Mutating a nanobody against a bacterial nucleotidyltransferase

Target nucleotidyltransferase: MLSKEDIKQVLLEKRTELERFGIKRIGIFGSFVRNEQKPDSDLDIMVEYLPGQKTFQNYMQFAFFLEDTFQRKIDLVTPESISKYIYPYVKKEIEYVSLVA

Starting nanobody (numbered sequentially along the chain): QVQLQESGGGLVQPGGSLRLSCAASGRTFSNYIMSWFRQAPGKEREFVAVALGTNGSKFYADSVQGRFTVSRDDAKNTVYLQMNSLKPEDTAVYYCAILDYFADDSDDEYWGQGTQVTVSS

Structure prediction before any mutation:
Amino acid sequence: MLSKEDIKQVLLEKRTELERFGIKRIGIFGSFVRNEQKPDSDLDIMVEYLPGQKTFQNYMQFAFFLEDTFQRKIDLVTPESISKYIYPYVKKEIEYVSLVA
Amino acid sequence: QVQLQESGGGLVQPGGSLRLSCAASGRTFSNYIMSWFRQAPGKEREFVAVALGTNGSKFYADSVQGRFTVSRDDAKNTVYLQMNSLKPEDTAVYYCAILDYFADDSDDEYWGQGTQVTVSS
């Protein structure tokens, strides 16, 4: 079964693609980080963009890239898209991926 | 524009159960995140639970963790709240809301009309 360690390793291997998308930081949260995932679980991802790099097209293309990479639905959010009500819960559990090998 | 309609509220004794539903209409894409809030008389509206999607992650306020279960049916654009082991302090108007979005930087906020839940002997 896909694990958070597997996801982190794949994202590290894809760091050149992440840089091309203008990604400053990327993190995993939700069932995968809690080790509660099921075979059909969505993968919950938070991304932070470098200044000026976020566009709707770039965000959507990145979501498609992640879905293709992990072969499952990706719940892709940014700090800006998450309300003050749920962000604290995400922040408590989020695990960021080290992109420096 | 999105319209939200809650249902399933009512009067129940302590220890009882209720199941709330909230259907969203007026938009064809399911890129929004549906959540539950509640407001007791004289108190501020507070977060209860959120489900990111049918198979997505769920988060709960500490006060309801272990007693309430949130779920979402993306095909029906409907979110549910199963409330078990109800206590008098759960008495409130329960609202569903869209405050959060996937793959989008929208700031739009939508709230339902609310459904009353009363827990009393």

All structures and binding changes here are computed predictions, and none has been measured.

1. Is N55R + D100G predicted to make the binder stickier than the reference (the best design so far, initially the starting nanobody)? Result: No, far less sticky. In the reference, CDR2's Asn55 rests against target Asp40 and Ser41 and pairs backbones with Asp42, while CDR3's Asp100 hydrogen-bonds to target Ser83. The variant cannot be placed reliably on the target, and either mutation could be responsible.

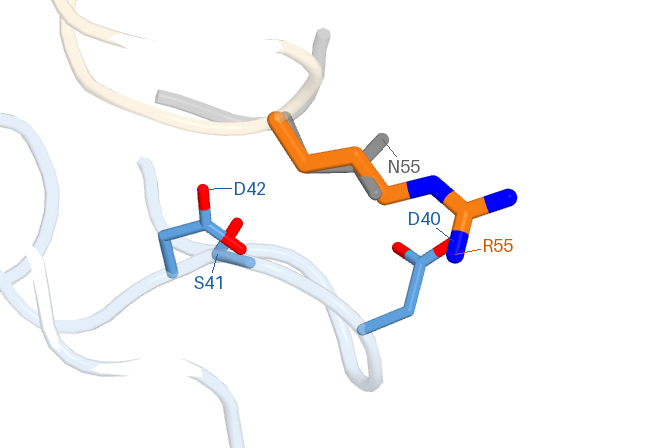
N55R beside target Asp40, Ser41 and Asp42, with the old side chain gray, the new one orange and the target's residues blue. In every panel, a dashed line is a polar contact in that particular model; the description keeps to bonds found in a majority of the models.

2. Would N55R alone be expected to help or hurt the interaction? Result: Hurt. Arg55 keeps the backbone pairing with target Asp42 and forms a salt bridge with Asp40, but leaves Ser41. Elsewhere, CDR3 contacts rearrange and binder Asp100 loses its hydrogen bonds to target Ser83. An attractive charge pair evidently does not guarantee a better interface overall.

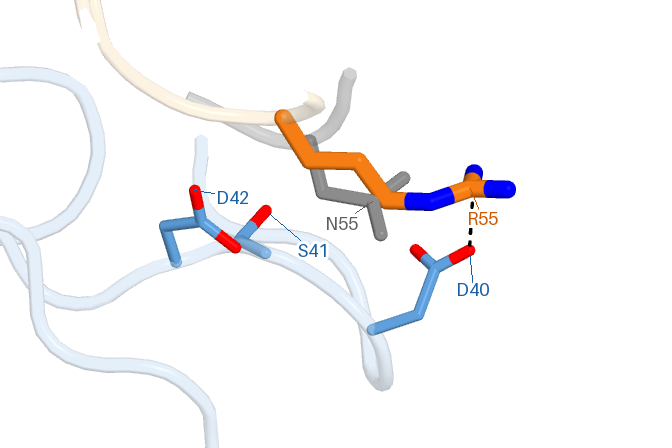
N55R with target Asp40, Ser41 and Asp42.

3. Does Y101W weaken or strengthen the modelled association? Result: Weakens it greatly. Tyr101 in CDR3 makes a backbone hydrogen bond to target Ser81. Tryptophan gives this up and lies against target Lys54, Tyr59 and Val77, while binder Asp100 again loses its bonds to target Ser83. The larger ring may seat the loop less well despite its added contacts.

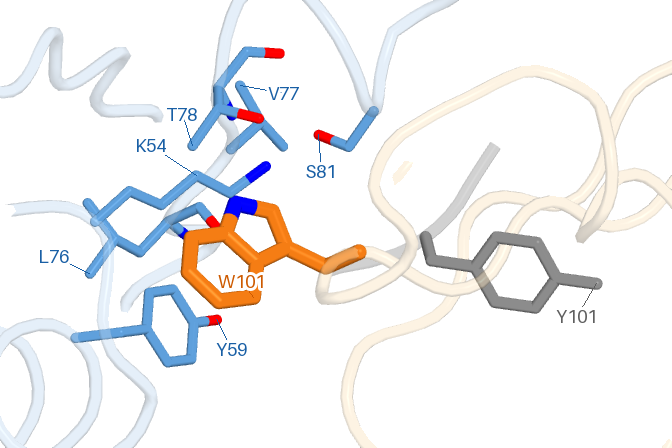
Y101W among target Lys54, Tyr59, Val77 and Ser81.

4. After D105K, is the binder predicted to bind more or less avidly? Result: Far less avidly, it seems. Asp105 in CDR3 has no consistent contact with the target, yet reversing its charge leaves no dependable bound structure. The contacts do not explain this, though the aspartate might support the loop's shape or charge balance.

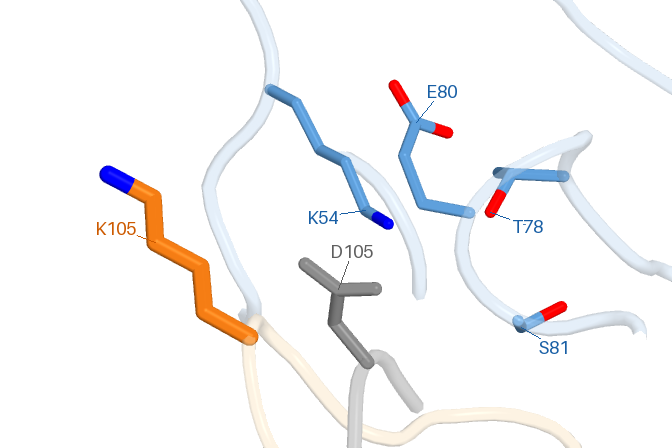
D105K, overlaid on the reference pose, with target Lys54, Thr78, Glu80 and Ser81.

5. Classify the effect of L52Y on predicted binding as increased, decreased or unchanged. Result: Decreased sharply. Leu52 in CDR2 sits against target Phe29 and Asp75, whereas the tyrosine variant finds no convincing placement. One possibility is that its hydroxyl points into a partly nonpolar site without a hydrogen-bonding partner.

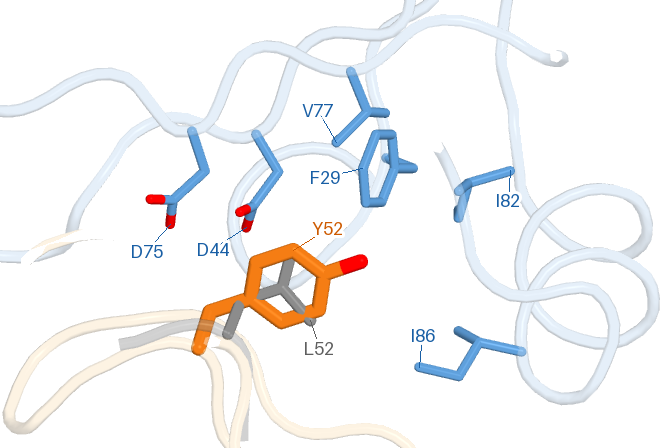
L52Y near target Phe29, Asp75, Val77 and Ile82.

6. Does S57N + F59Y make the binder stickier in the model? Result: No, much less sticky. Binder Ser57 hydrogen-bonds to target Asp44 and the Ser31 backbone, and binder Phe59 nestles among target Phe29, Tyr89, Val90 and Glu93. With both CDR2 residues enlarged, the complex becomes uncertain. Crowding is plausible, but this pair cannot show where.

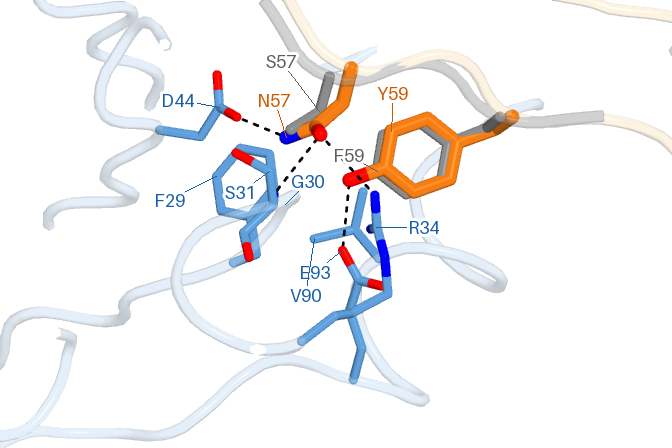
S57N + F59Y with target Phe29, Ser31, Asp44, Val90 and Glu93.

7. Would L99K help or hurt the predicted interaction? Result: Help. Leu99 in CDR3 touches target Tyr85, whereas lysine lies along Ser81 and hydrogen-bonds to the Glu80 backbone. Binder Tyr101 also gains contacts with target Asp75 and Leu76. A long, flexible polar side chain may suit this spot, enough to offset losing binder Asp74's salt bridge to target Lys73 and binder Asp100's bonds to target Ser83. L99K enters the reference.

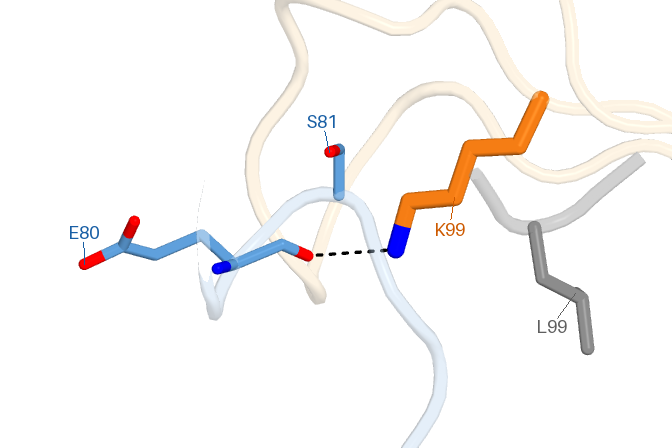
L99K beside target Glu80 and Ser81, with the earlier binder overlaid on the new pose.

8. Is I33M + L52F expected to weaken or strengthen the association? Result: Strengthens it. In CDR1, Ile33 contacts target Val77 and Ile82, which methionine only grazes. Phe52 keeps leucine's contact with target Phe29 and trades Asp75 for Val77 and Ile82. A ring without a hydroxyl plausibly suits this nonpolar patch, though the pair does not separate the two contributions. Both mutations are carried forward.

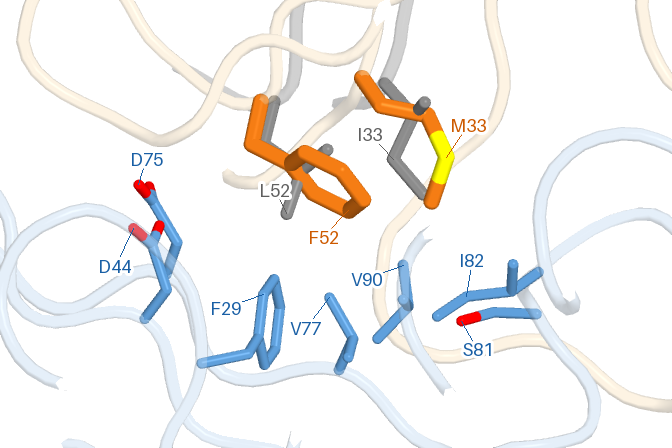
I33M + L52F with target Phe29, Val77, Ser81 and Ile82.

9. After S57A, does the modelled binder bind more or less avidly? Result: More avidly, it seems. Binder Ser57 gives up its hydroxyl's hydrogen bonding around target Gly30 and Asp44. Alanine retains the Phe29 contact and the backbone bond to Asp44, and now fits against Asp44 too. A small methyl group may sit here more easily than a hydroxyl that must shed water. S57A joins the reference.

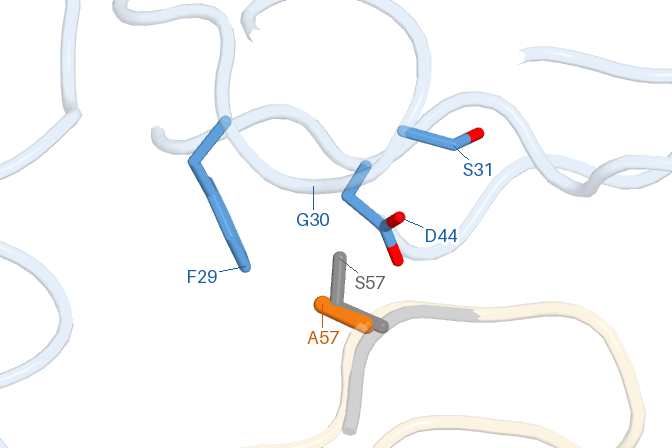
S57A next to target Phe29, Gly30 and Asp44.

10. Classify predicted binding after M33I as increased, decreased or unchanged. Result: Essentially unchanged. Met33 touches target Ser81, and the restored isoleucine touches both Ser81 and Val77, with some reshuffling of CDR3 hydrogen bonds. Since undoing I33M costs nothing evident, L52F probably supplies the gain in variant 8. The reference keeps Met33.

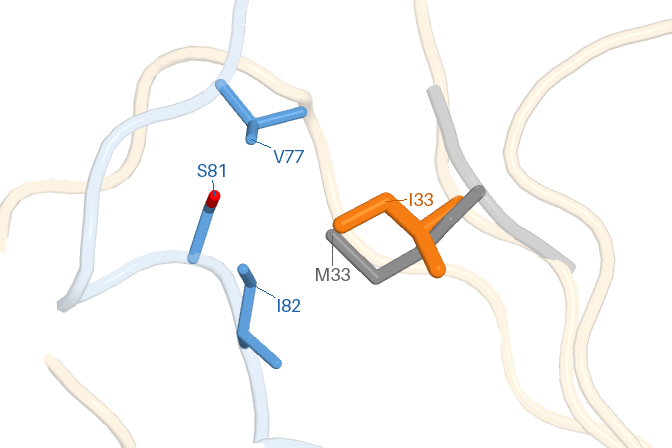
M33I with target Val77, Ser81 and Ile82.

11. Is G56Y predicted to make the binder stickier? Result: No, far less sticky. Gly56 in CDR2 makes a backbone hydrogen bond to target Asp42. Tyrosine merely brushes target Asp42 and Asp44, and neighboring binder Asn55 loses its contacts with target Asp40 and Ser41 and its backbone pairing with Asp42. The loop probably needs glycine's small size or flexibility to lie close.

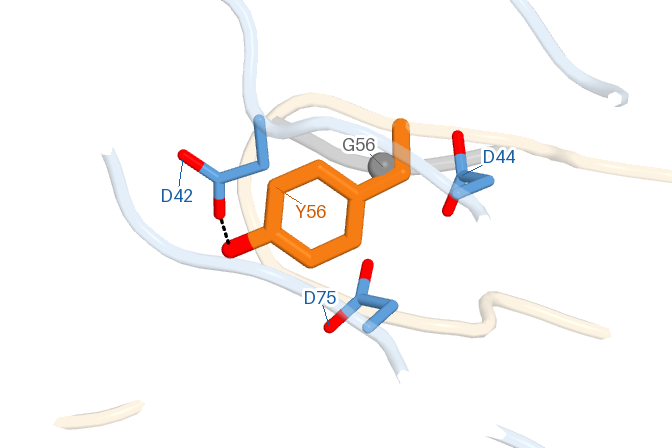
G56Y near target Asp42, Asp44 and Asp75.

12. In the present reference, would N55R be expected to help or hurt? Result: Neither, really. Arginine swaps asparagine's hydrogen bond to the target Asp40 backbone for a salt bridge with Asp40, retaining the Ser41 contact and Asp42 backbone pairing. The same mutation is unfavorable in variant 2, so its effect appears to depend on the rest of the binder. Asn55 stays.

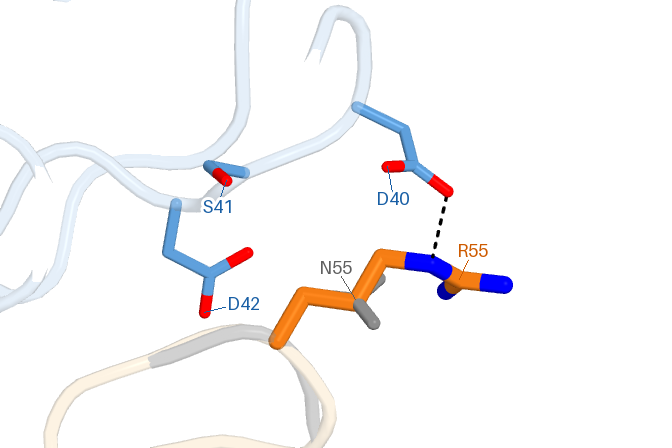
N55R alongside target Asp40, Ser41 and Asp42.

13. Does G56N weaken or strengthen the computed association? Result: Weakens it. In place of glycine's backbone bond, asparagine hydrogen-bonds to target Asp42 and Asp75 and touches Asp44. However, binder Asn55 loses its hold on target Asp40 and Ser41. As with tyrosine, a side chain here seems to displace its neighbor, although the predicted cost is smaller.

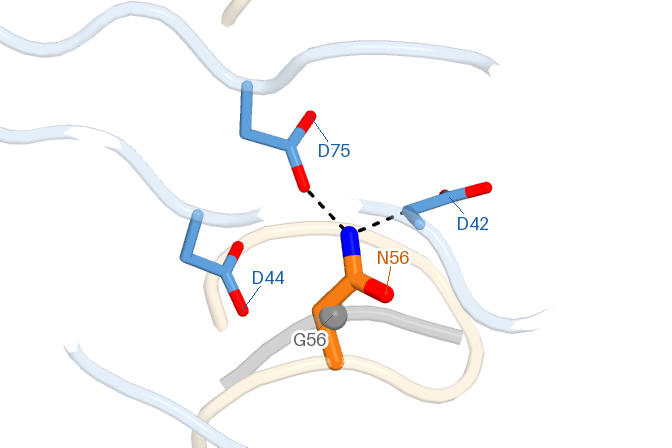
G56N among target Asp42, Asp44 and Asp75.

14. After N55Y, is the binder expected to bind more or less avidly? Result: Apparently neither; binding looks unchanged. Tyrosine loses asparagine's hydrogen bond to the target Asp40 backbone but still rests on Asp40 and Ser41 and pairs backbones with Asp42. In this reference, the main chain at binder position 55 seems to matter more than the side chain. The mutation is not kept.

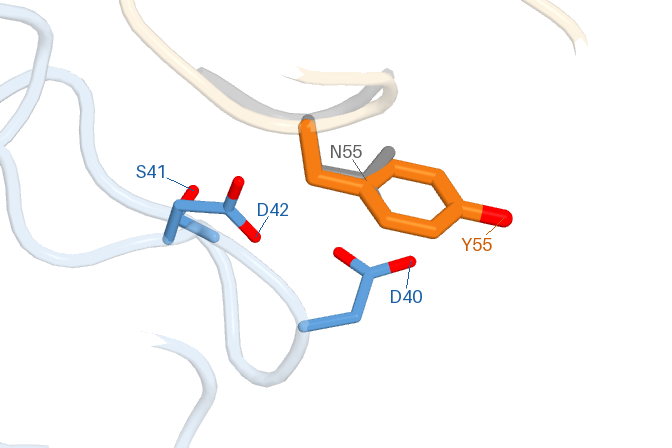
N55Y with target Asp40, Ser41 and Asp42.

15. Classify the effect of G53P + Y101G on predicted binding as increased, decreased or unchanged. Result: Decreased greatly. Gly53 in CDR2 is only marginally in contact, and proline settles against target Asp75. Binder Tyr101 lies along target Asp75, Leu76 and Val77 and hydrogen-bonds to Asp75, Thr78 and Ser81, whereas glycine keeps only a backbone bond to Ser81. Losing the ring is a likely cause, but proline may also strain CDR2.

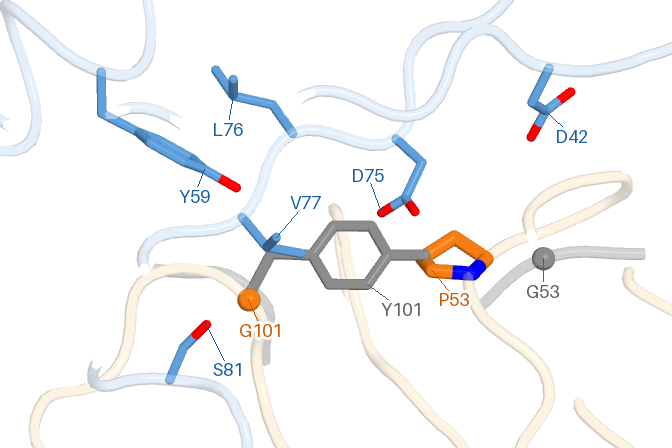
G53P + Y101G with target Asp75, Leu76, Val77 and Ser81.

16. Does F52Y + Y101W make the binder stickier in the model? Result: No, much less sticky. Tyr52 keeps phenylalanine's contacts with target Phe29 and Val77 but loses Ile82 and Val90. Trp101 preserves most of tyrosine's contacts, except the hydrogen bond to target Asp75. Each residue also fares badly alone in the starting design (variants 3 and 5), so both may contribute.

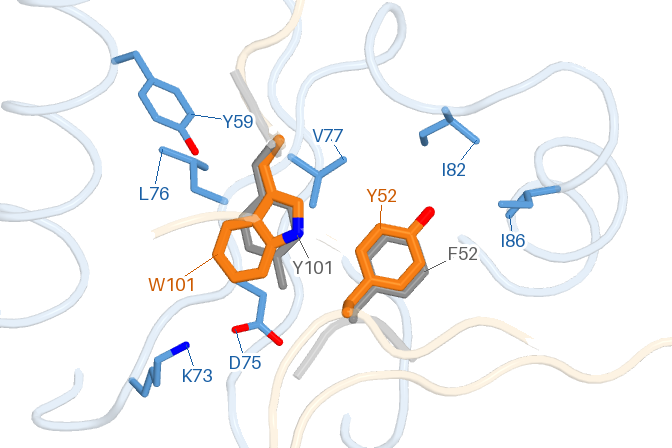
F52Y + Y101W near target Asp75, Leu76, Val77 and Ile82.

17. Would A103Q help or hurt the predicted interaction? Result: Neither, really. Ala103 in CDR3 makes backbone hydrogen bonds to target Lys54 and Ser81. Glutamine only skims target Glu80 and Ser81, and binder Met33 and Lys99 lose touch with Ser81. The contacts do not explain why these losses are tolerated. Ala103 remains.

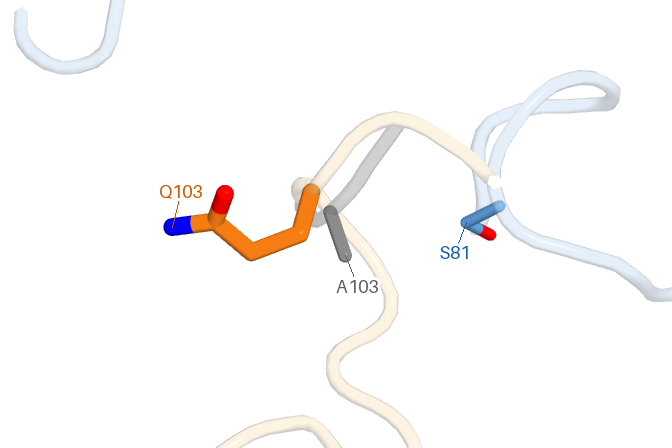
A103Q beside target Ser81.

18. Is F59Y + Y101F expected to weaken or strengthen the association? Result: Does neither. Binder Tyr59 loses contact with target Phe29, keeps Tyr89 and Val90, and adds a hydrogen bond to Glu93. Phe101 loses the bond to target Asp75 but still lies along Asp75, Leu76 and Val77. Both sites seem to accept either ring, unless the effects cancel, which casts suspicion on S57N in variant 6. The reference stands.

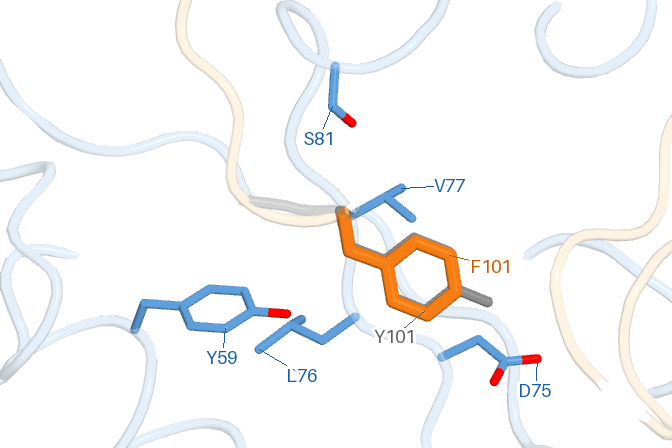
Y101F with target Asp75, Leu76, Val77 and Ser81.

The best design is variant 9, carrying I33M + L52F + S57A + L99K. It has a confidently modelled interface and is predicted to bind far better than the starting nanobody.

Final sequence: QVQLQESGGGLVQPGGSLRLSCAASGRTFSNYMMSWFRQAPGKEREFVAVAFGTNGAKFYADSVQGRFTVSRDDAKNTVYLQMNSLKPEDTAVYYCAIKDYFADDSDDEYWGQGTQVTVSS

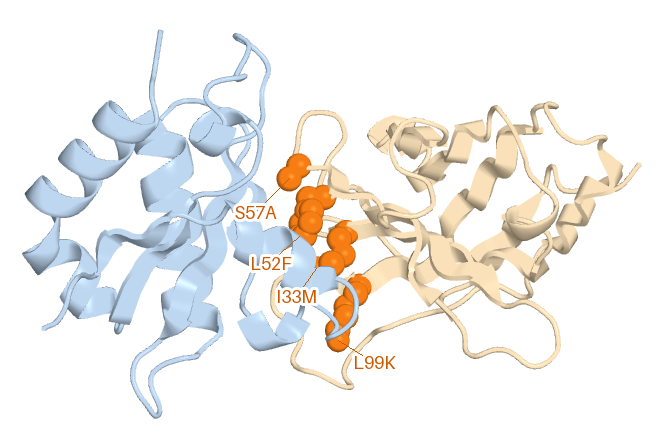
The final complex, with the target pale blue, the binder pale orange and the side chains that differ from the start as orange spheres.

The predictions favor a binder that covers the target's nonpolar surface with aromatic rings. Binder Phe52 spans target Phe29, Val77, Ile82 and Val90, and binder Phe59 meets target Phe29, Tyr89, Val90 and Glu93. The binder's framework residues Phe37 and Phe47, together with Val50, cover the target helix bearing Ile86. In CDR3, Tyr101 lies along target residues 75 to 77 and Phe102 against target Lys54, Thr55, Phe56 and Tyr59. Binder position 101 appears to want tyrosine or phenylalanine.

Beside the target's acidic Asp40, Asp42 and Asp44, the predictions favor close backbone hydrogen bonding, with glycine at binder position 56 and alanine at 57. Near target Glu80 and Ser81, they favor lysine over leucine at binder position 99. Binder positions 33, 55 and 103 tolerate the substitutions tried in the improved design, without predicted gain.

The predictions argue against tyrosine at binder position 52, tryptophan at 101, added bulk at 56 and lysine at 105. S57N, D100G, G53P and Y101G also warrant caution, although each appears only alongside another mutation. An extra salt bridge or hydrogen bond seems worth little if the surrounding loop loses its fit.